Engineer: An arginine flanked by an aspartate and a glutamate stands out at this site on the target, Fe2+ transport system protein A from Cyanophyceae.

The target sequence is: MNALSQVAIGQTQIVARLNTKEAIVRRKLMALGITPGSNLTVEQRFPSYIVKVGHTRAALDRELAASIFVQ

The starting antibody Fv is: VH: QVQLKQSGAELVRPGASVKLSCKASGYSILLHRVNWLKKRPGQGLEWIARIYPSLSSAYYNENFKDKATLTAEKSSSNVYMQLSSLTSEDSAVYFCARIEFGYSSGKEFLEAVWGTGTTVTVSS VL: DIVMTQSQKFMSTSGGDRVSITCKTSQNIGNVLAWFQQKPGQSPKLLIYSASNRHTGVSDRFTGSGSGTEFIFTISYAQSEDLADYFCHQLYSESPTFGAGTKLELK

Computed backbone of the complex, before any changes:
């Protein structure tokens, strides 16, 4: 189980855990399709995270991306 | 229509502290970085710090770590910056700002929303 | 910190001319640079991001170019409404920095 900062760019990962107790943060991530069991690919970490989930891409600040763990 | 409203001008004595506020309208401040910046005449803007309010995560410019403290009040969607041990060097206009990258239609873009600014004058 | 240098503190225009402002950086920042406009008594307004991309609603008279350590902001046909302070801003590092600005004035 790895943080998004540690994964290979362009490789599909499976979301393992959302590491936050804040309901509003979890709701935002889930609305983007980022839930345990989802496929997620980090396409860029800089200047922001760009992640692909299904057919959709989203930009995430480093703080928000730090809540996402993959396997 | 998206706005950051800042508290009014402050006239303060050396050695005092001041607490500046920043409140969003038209969007939720809780899920976005809020930056604080200092502007003095004839100088460039200086980045002081940022906070991600819903995560209570703050990150400071080393030059301001002993000067500024950022907090957030989640229930009111307010972000605050306290400046301590004020000197004449702290006289400036202070801005809060949301400056962040988004992604839409296959393209990364930048959004910037600036507060109205708060003038702090430190006088003897 | 990444030092952002705008060597021109002032620029003059008679109207209708081309104005170019340079921003140099103390290290390579790729294209992670923005240009802002600020008029007296107002908050800054984003014009250009990622070195060359116009923000939504910004006139095509404003362009940006460059990468690495040297960036250029250009107004192709200066108008009276363009009299303002213009500054560059890097978002490359976790400690963002700004140029000191270039004030465009009427000649």
């Amino acid at each position: 189980m790895n943080a998004l900062s540690q994964v290979a760019i362009g490789q599909t990962q499976i979301v393992a855990r959302l590491n936050t107790k804040e309901a509003i943060v979890r709701r935002k991530l889930m609305a983007l399709g980022i839930t345990p069991g989802s496929n997620l690919t980090v396409e860029q970490r800089f200047p922001s995270y760009i992640v692909k989930v299904g057919h959709t891409r989203a930009a995430l600040d480093r703080e928000l991306a730090a809540s996402i763990f993959v396997q | 229509q998206v706005q950051l409203k800042q508290s009014g001008a402050e006239l303060v004595r050396p050695g005092a502290s001041v607490k500046l506020s920043c409140k969003a309208s038209g969007y939720s401040i809780l899920l976005h970085r809020v930056n604080w910046l200092k502007k003095r005449p004839g100088q460039g803007l200086e980045w002081i710090a940022r906070i991600y309010p819903s995560l209570s995560s703050a990150y400071y410019n080393e030059n301001f770590k002993d000067k500024a403290t950022l907090t957030a009040e989640k229930s009111s969607s307010n972000v605050y910056m306290q400046l301590s041990s004020l000197t004449s060097e702290d006289s400036a206009v202070y801005f809060c700002a949301r400056i962040e990258f988004g992604y839409s239609s296959g393209k990364e873009f930048l959004e910037a929303v600036w507060g109205t600014g708060t003038t702090v004058t430190v006088s003897s | 910190d990444i030092v952002m240098t705008q060597s021109q503190k002032f620029m003059s225009t008679s109207g209708g001319d081309r104005v170019s402002i340079t921003c140099k950086t103390s290290q390579n920042i790729g294209n992670v640079l923005a240009w802002f406009q600020q008029k007296p008594g107002q908050s800054p307004k984003l014009l250009i991001y990622s070195a060359s991309n116009r923000h939504t609603g910004v006139s095509d008279r404003f362009t940006g170019s460059g990468s690495g350590t040297e960036f250029i902001f250009t107004i192709s046909y200066a108008q009276s409404e363009d009299l303002a302070d213009y500054f560059c801003h890097q978002l490359y590092s976790e400690s963002p920095t700004f140029g000191a600005g270039t004030k465009l004035e009427l000649k």

Analyst: Every structure and outcome here is computed by a model, with nothing measured in an assay. Numbering runs sequentially along each chain, and binder residues carry the label VH or VL.

Engineer: VH Arg33 forms salt bridges with the target's Asp61 and Glu63, close to its Arg62. Does R33H favour binding or disfavour it?

Analyst: Strongly disfavours it, by prediction. The model cannot place the complex reliably. Histidine, shorter and mostly neutral, probably serves those acids poorly.

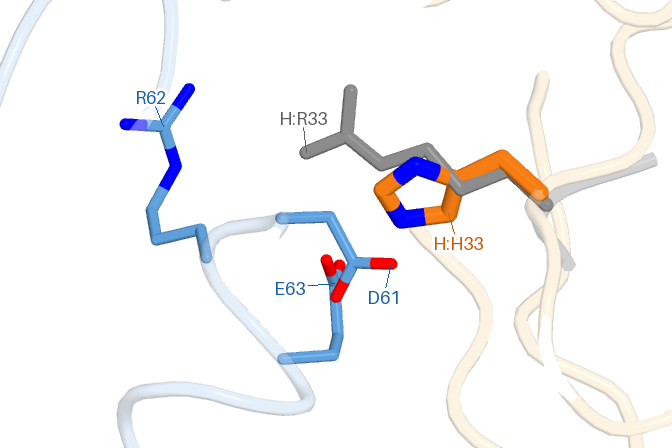
VH R33H beside target Asp61, Arg62 and Glu63, with the old side chain gray, the new orange and the target blue. In every panel, a dashed line is a polar contact in that particular model; the text follows the consensus of the predictions, so the two can differ.

Engineer: Does R33Q, replacing the same salt-bridging arginine, make this binder stickier?

Analyst: No, it is predicted to be far less sticky, again without a dependable pose. Glutamine can hydrogen bond, so the missing charge or reach likely matters.

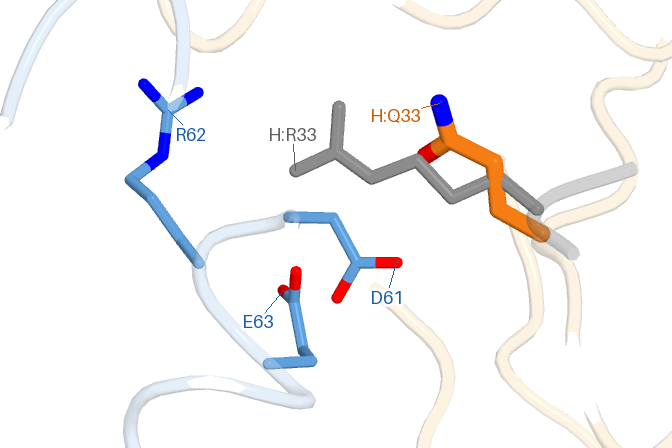
VH R33Q near target Asp61, Arg62 and Glu63.

Engineer: VH Tyr103, in CDR-H3, lies against target Ile50, Arg57, Ala58 and Ala59. Would the Y103L variant bind weaker or stronger?

Analyst: Weaker, the model says. Leucine keeps those neighbours and VH Gly106 gains a backbone hydrogen bond to target Arg57, but VH Glu108 loses target Ser48 and Ile50. The loop may settle less comfortably.

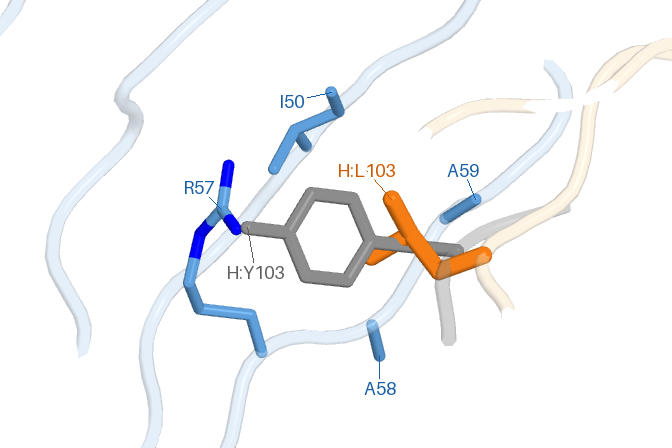
VH Y103L with target Ile50 and Arg57 to Ala59.

Engineer: VH Glu108 hydrogen bonds to target Gln44 and Ser48 and touches Pro47 and Ile50. Does E108L favour binding?

Analyst: It does in the prediction, and becomes the best design so far. Leucine gives up the hydrogen bonds but keeps target Pro47 and Ile50, a nonpolar surface that probably prefers a hydrocarbon to a partly buried charge.

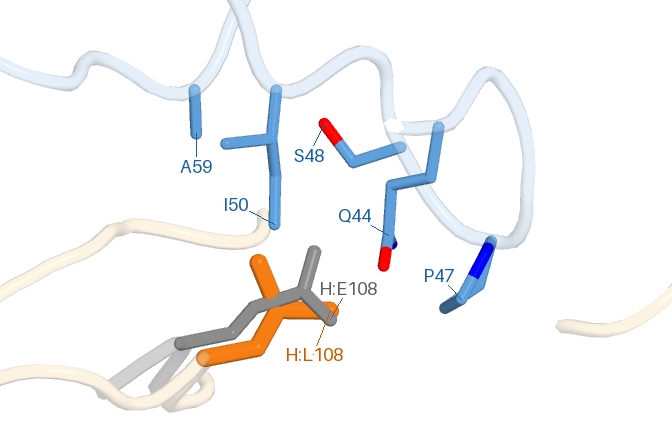
VH E108L among target Gln44, Pro47, Ser48 and Ile50.

Engineer: With E108L in place, take VH Leu55 in CDR-H2, which contacts target Val25 and Glu63. Does L55E make the binder stickier?

Analyst: No, predicted binding falls sharply, and no trustworthy pose emerges. The new acid plausibly repels target Glu63 while removing nonpolar contact.

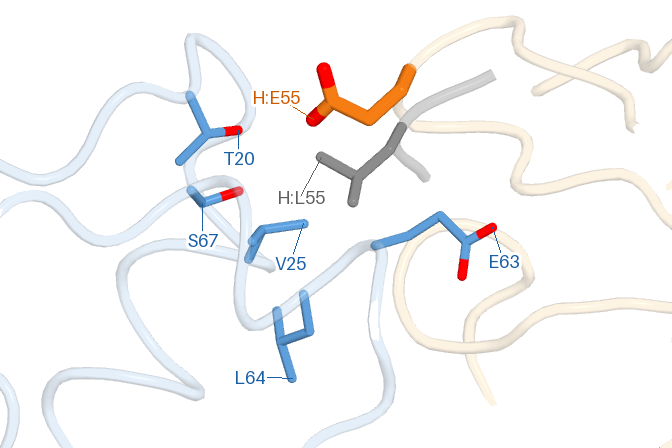
VH L55E near target Val25, Glu63 and Leu64.

Engineer: VL Glu94, in CDR-L3, forms a salt bridge with target Arg62. Would E94Q bind weaker or stronger than the best design so far?

Analyst: Probably neither; the predictions are roughly equal, so Glu94 stays. Glutamine hydrogen bonds to the same arginine, suggesting a neutral polar partner suffices.

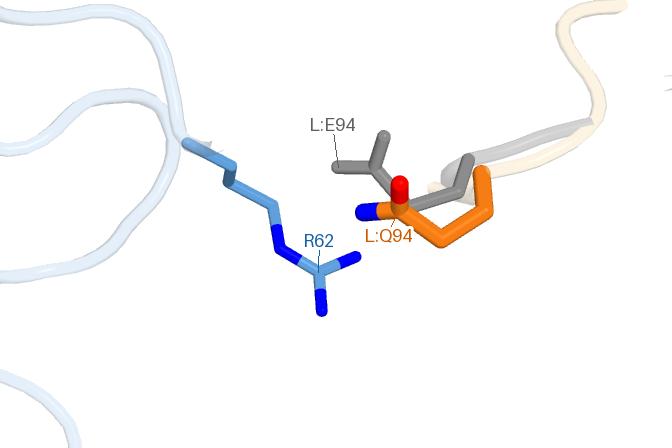
VL E94Q facing target Arg62.

Engineer: VH Ser54, in CDR-H2, only grazes target Glu22, Ile24 and Val25. Does S54L favour binding or disfavour it?

Analyst: The model disfavours it heavily. Leucine reaches target Ile24 and Val25, while VH Arg33 loses its bridge to target Asp61. The extra bulk may push the partners out of alignment.

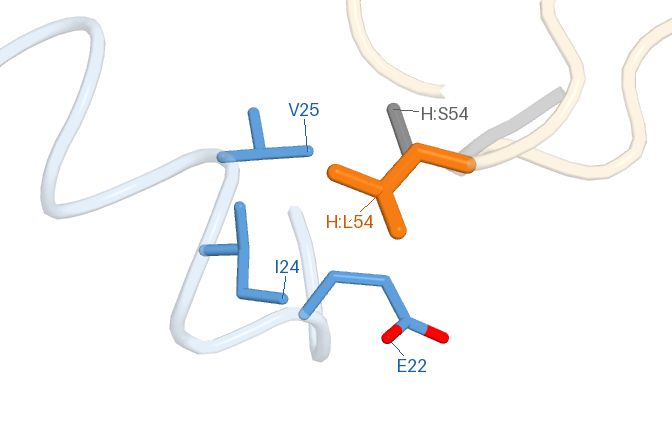
VH S54L beside target Glu22, Ile24 and Val25.

Engineer: VH Ser57 just brushes target Glu63. Is the S57A variant stickier?

Analyst: No, about equally sticky as modelled, so serine stays. Alanine makes the same faint contact, and the hydroxyl seems to add little.

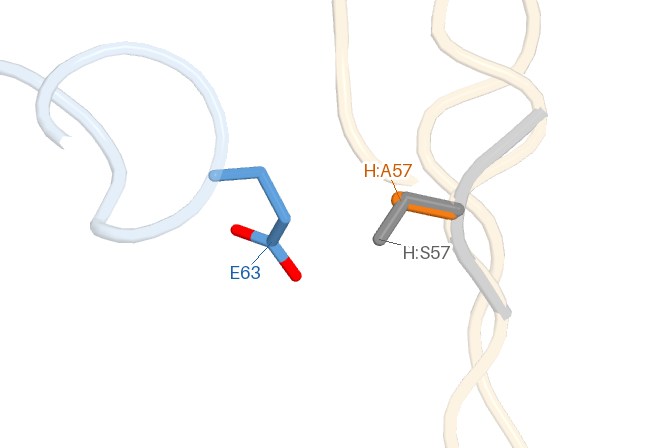
VH S57A near target Glu63.

Engineer: Back to VH Ser54, at the edge of target Glu22, Ile24 and Val25. Would S54G bind weaker or stronger?

Analyst: Stronger, by prediction, and it joins E108L in the best design so far. Glycine itself hardly touches anything, but VH Leu30 gains target Glu22, VH Leu108 gains Ser48, and VH Leu55 trades Val25 for Leu64. VH Arg33 loses its bridge to target Asp61 and some contact with Glu63, though that bridge survives. Extra room or backbone freedom probably allows a better overall fit.

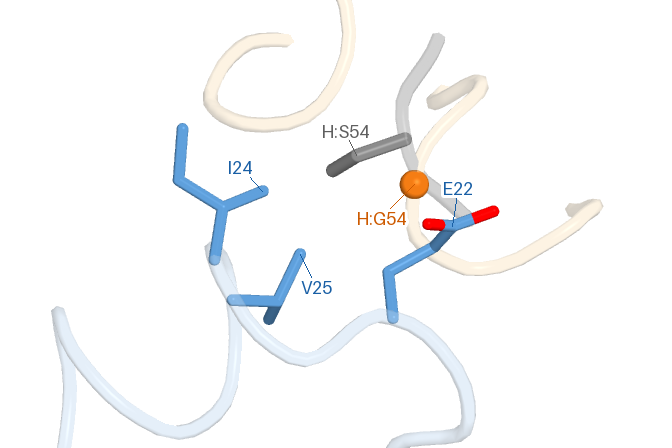
VH S54G beside target Glu22, Ile24 and Val25.

Engineer: VH Leu55 now rests against target Glu63 and Leu64. Does L55H favour binding?

Analyst: It disfavours predicted binding. Histidine shifts to target Ala66 and Ser67, hydrogen bonding to the serine. Meanwhile VH Leu31 loses its backbone hydrogen bond to target Lys28, and VH Tyr52 leaves Asp61. Together with L55E, this suggests a preference for a nonpolar side chain.

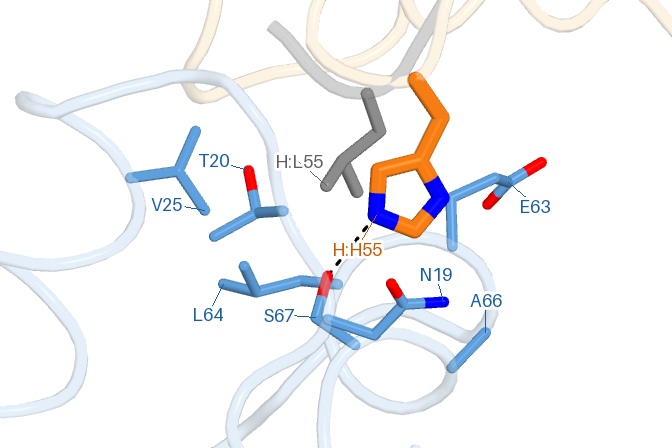
VH L55H with target Glu63, Leu64, Ala66 and Ser67.

Engineer: VH Gly102, in CDR-H3, skims target Ala59. Does G102N make the binder stickier?

Analyst: No, the computed result is about level, and glycine stays. Asparagine also only skims that alanine, apparently finding room but no useful partner.

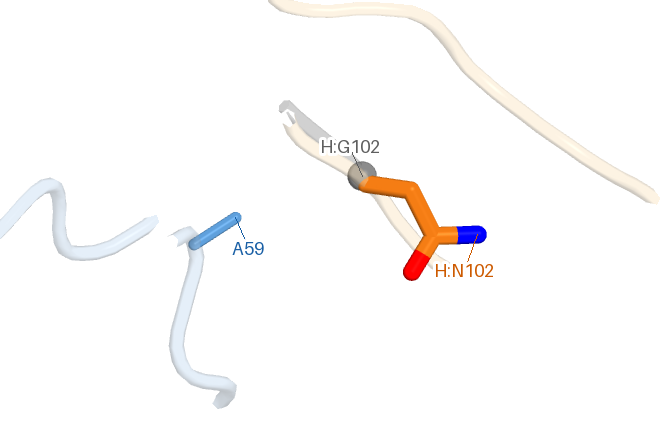
VH G102N near target Ala59.

Engineer: VH Phe101 sits against target Pro47 and Ser48. Would F101W bind weaker or stronger?

Analyst: Roughly equal in the model, so it is not kept. Tryptophan covers the same residues, and VL Val32 picks up target Phe46. Either ring seems adequate against the proline.

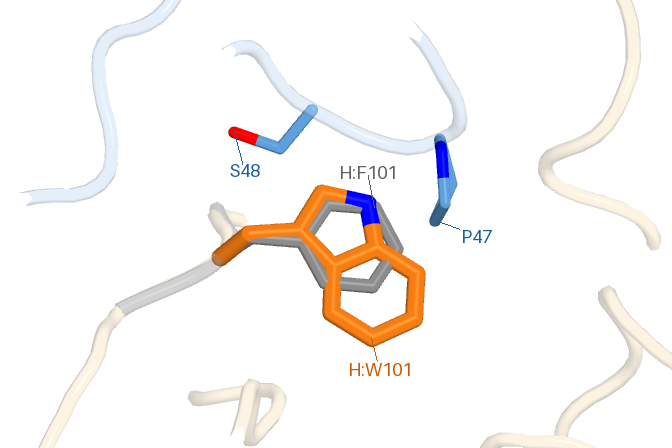
VH F101W against target Pro47 and Ser48.

Engineer: VH Leu31, in CDR-H1, contacts target Ile24, Val25 and Lys28, with a backbone hydrogen bond to the lysine. Does L31F favour binding or disfavour it?

Analyst: Disfavours it, by a wide predicted margin. Phenylalanine keeps all of that, while VH Tyr52 gains target Leu64 and VH Leu30 loses Glu22. These contacts don't explain so large a drop; the ring may fit the helix poorly.

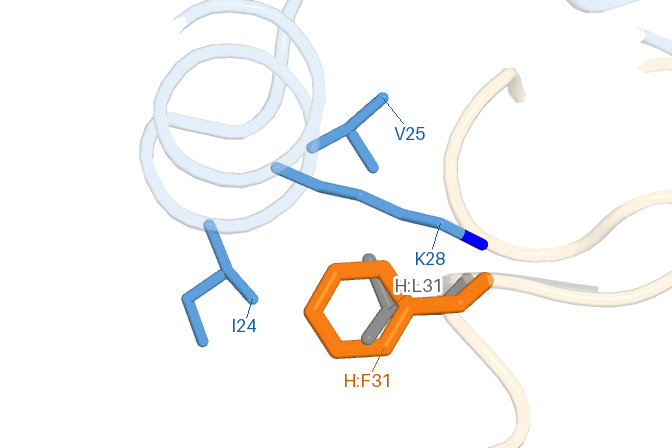
VH L31F against target Ile24, Val25 and Lys28.

Engineer: With E108L and S54G present, VH Arg33 touches target Asp61 and bridges to Glu63. Does R33Q make this version stickier?

Analyst: No, less sticky in the prediction, though the drop is milder than before. Glutamine still touches target Asp61, but the salt bridge is gone, again pointing to the value of the charge.

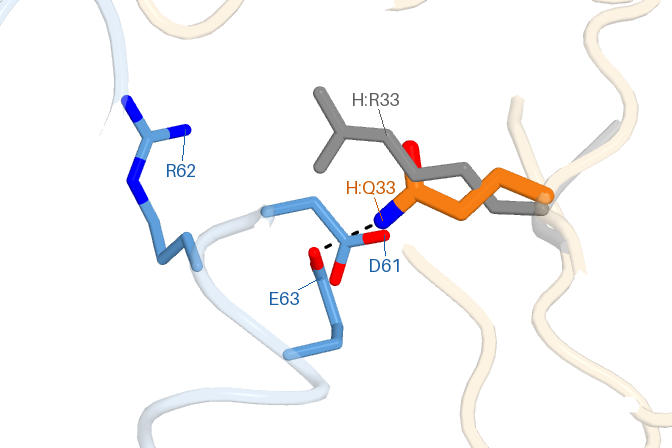
VH R33Q with target Asp61, Arg62 and Glu63.

Engineer: VL Tyr92, in CDR-L3, now makes only glancing contact with target Phe46. Would Y92H bind weaker or stronger?

Analyst: Probably neither, says the model, and tyrosine stays. Histidine is just as peripheral. VH Arg33 regains its bridge to target Asp61, with no evident benefit.

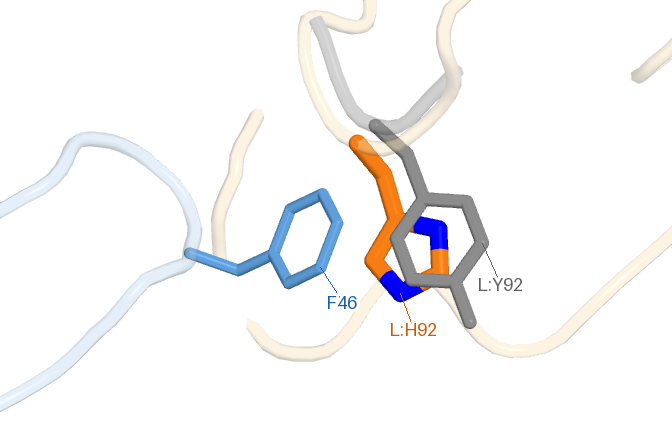
VL Y92H near target Phe46.

Engineer: And Y92F, at that same light contact with target Phe46: does it favour binding or disfavour it?

Analyst: Neither, it seems from the prediction, so it is set aside. Phenylalanine sits more fully against the target's ring, but this edge appears to contribute little.

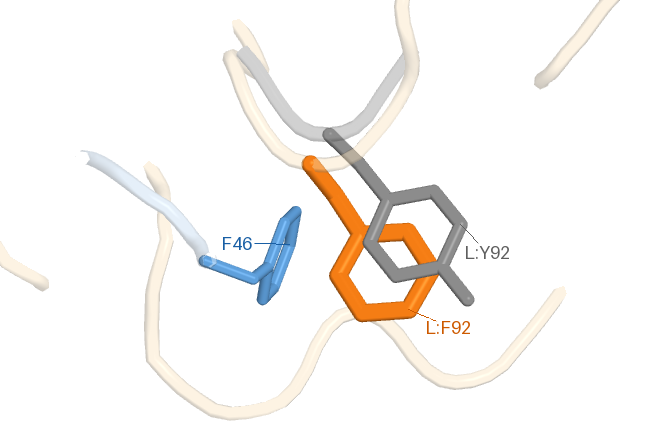
VL Y92F beside target Phe46.

Engineer: VH Gly54 scarcely meets target Glu22 and Val25. Does G54N make the binder stickier?

Analyst: No, it is expected to be far less sticky. Asparagine grazes those residues and target Thr20. VH Leu31 loses its hydrogen bond to target Lys28, VH Tyr52 loses Asp61, and VH Leu55 loses Leu64. Polar and nonpolar bulk both fare badly here, so size is the likely problem.

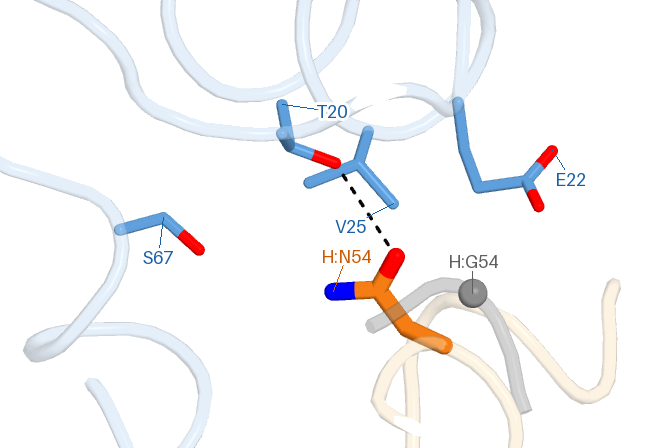
VH G54N near target Thr20, Glu22 and Val25.

Engineer: VH Tyr103 still covers target Ile50 and Arg57 to Ala59. Would Y103Q bind weaker or stronger?

Analyst: The two are predicted to be roughly equal, and tyrosine stays. Glutamine loses target Ile50 but keeps the rest and hydrogen bonds to the backbone of Arg57. That may compensate in a way leucine's side chain cannot, although Y103L was made in an earlier design.

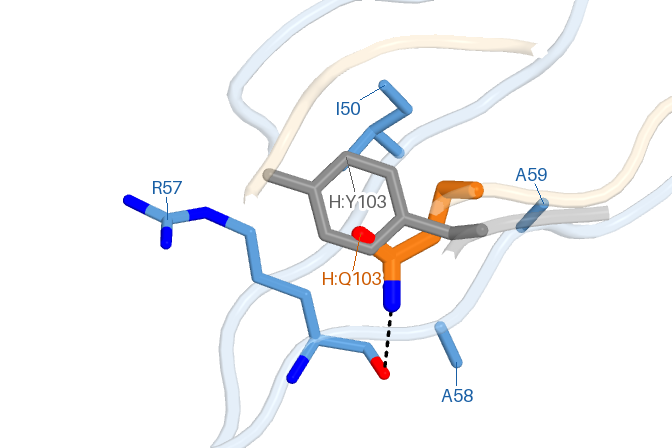
VH Y103Q with target Ile50 and Arg57 to Ala59.

Engineer: Which design is best overall?

Analyst: The one carrying VH E108L and S54G. It is predicted to bind far better than the start, with a confidently modelled interface.

Its sequence is: VH: QVQLKQSGAELVRPGASVKLSCKASGYSILLHRVNWLKKRPGQGLEWIARIYPGLSSAYYNENFKDKATLTAEKSSSNVYMQLSSLTSEDSAVYFCARIEFGYSSGKLFLEAVWGTGTTVTVSS VL: DIVMTQSQKFMSTSGGDRVSITCKTSQNIGNVLAWFQQKPGQSPKLLIYSASNRHTGVSDRFTGSGSGTEFIFTISYAQSEDLADYFCHQLYSESPTFGAGTKLELK

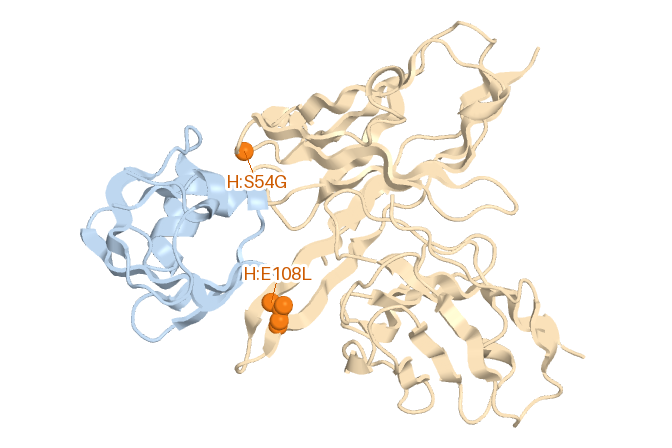
The final complex, with the target pale blue, the binder pale orange and the side chains changed from the start as orange spheres.

Engineer: So what does this target want from a binder?

Analyst: The predictions favour arginine at VH 33, facing the target's Asp61 and Glu63, with nonpolar contact on either side. That means leucine at VH 31 against target Ile24, Val25 and Lys28, at VH 55 beside Leu64, and at VH 108 over Pro47 and Ile50. At VH 54 they favour glycine.

There is more latitude elsewhere: phenylalanine or tryptophan at VH 101, tyrosine or glutamine at VH 103, and glutamate or glutamine at VL 94. VH 57, VH 102 and VL 92 seem indifferent to the edits tried. VH Arg50 and Lys74 bridge to target Glu63 and Glu22, and VH Tyr52 lies against Asp61 and Glu63, but these positions go untested.

The predictions argue against removing the charge at VH 33, adding bulk at VH 31 or 54, placing glutamate or histidine at VH 55, and using leucine at VH 103. A new contact helps little if the surrounding fit suffers.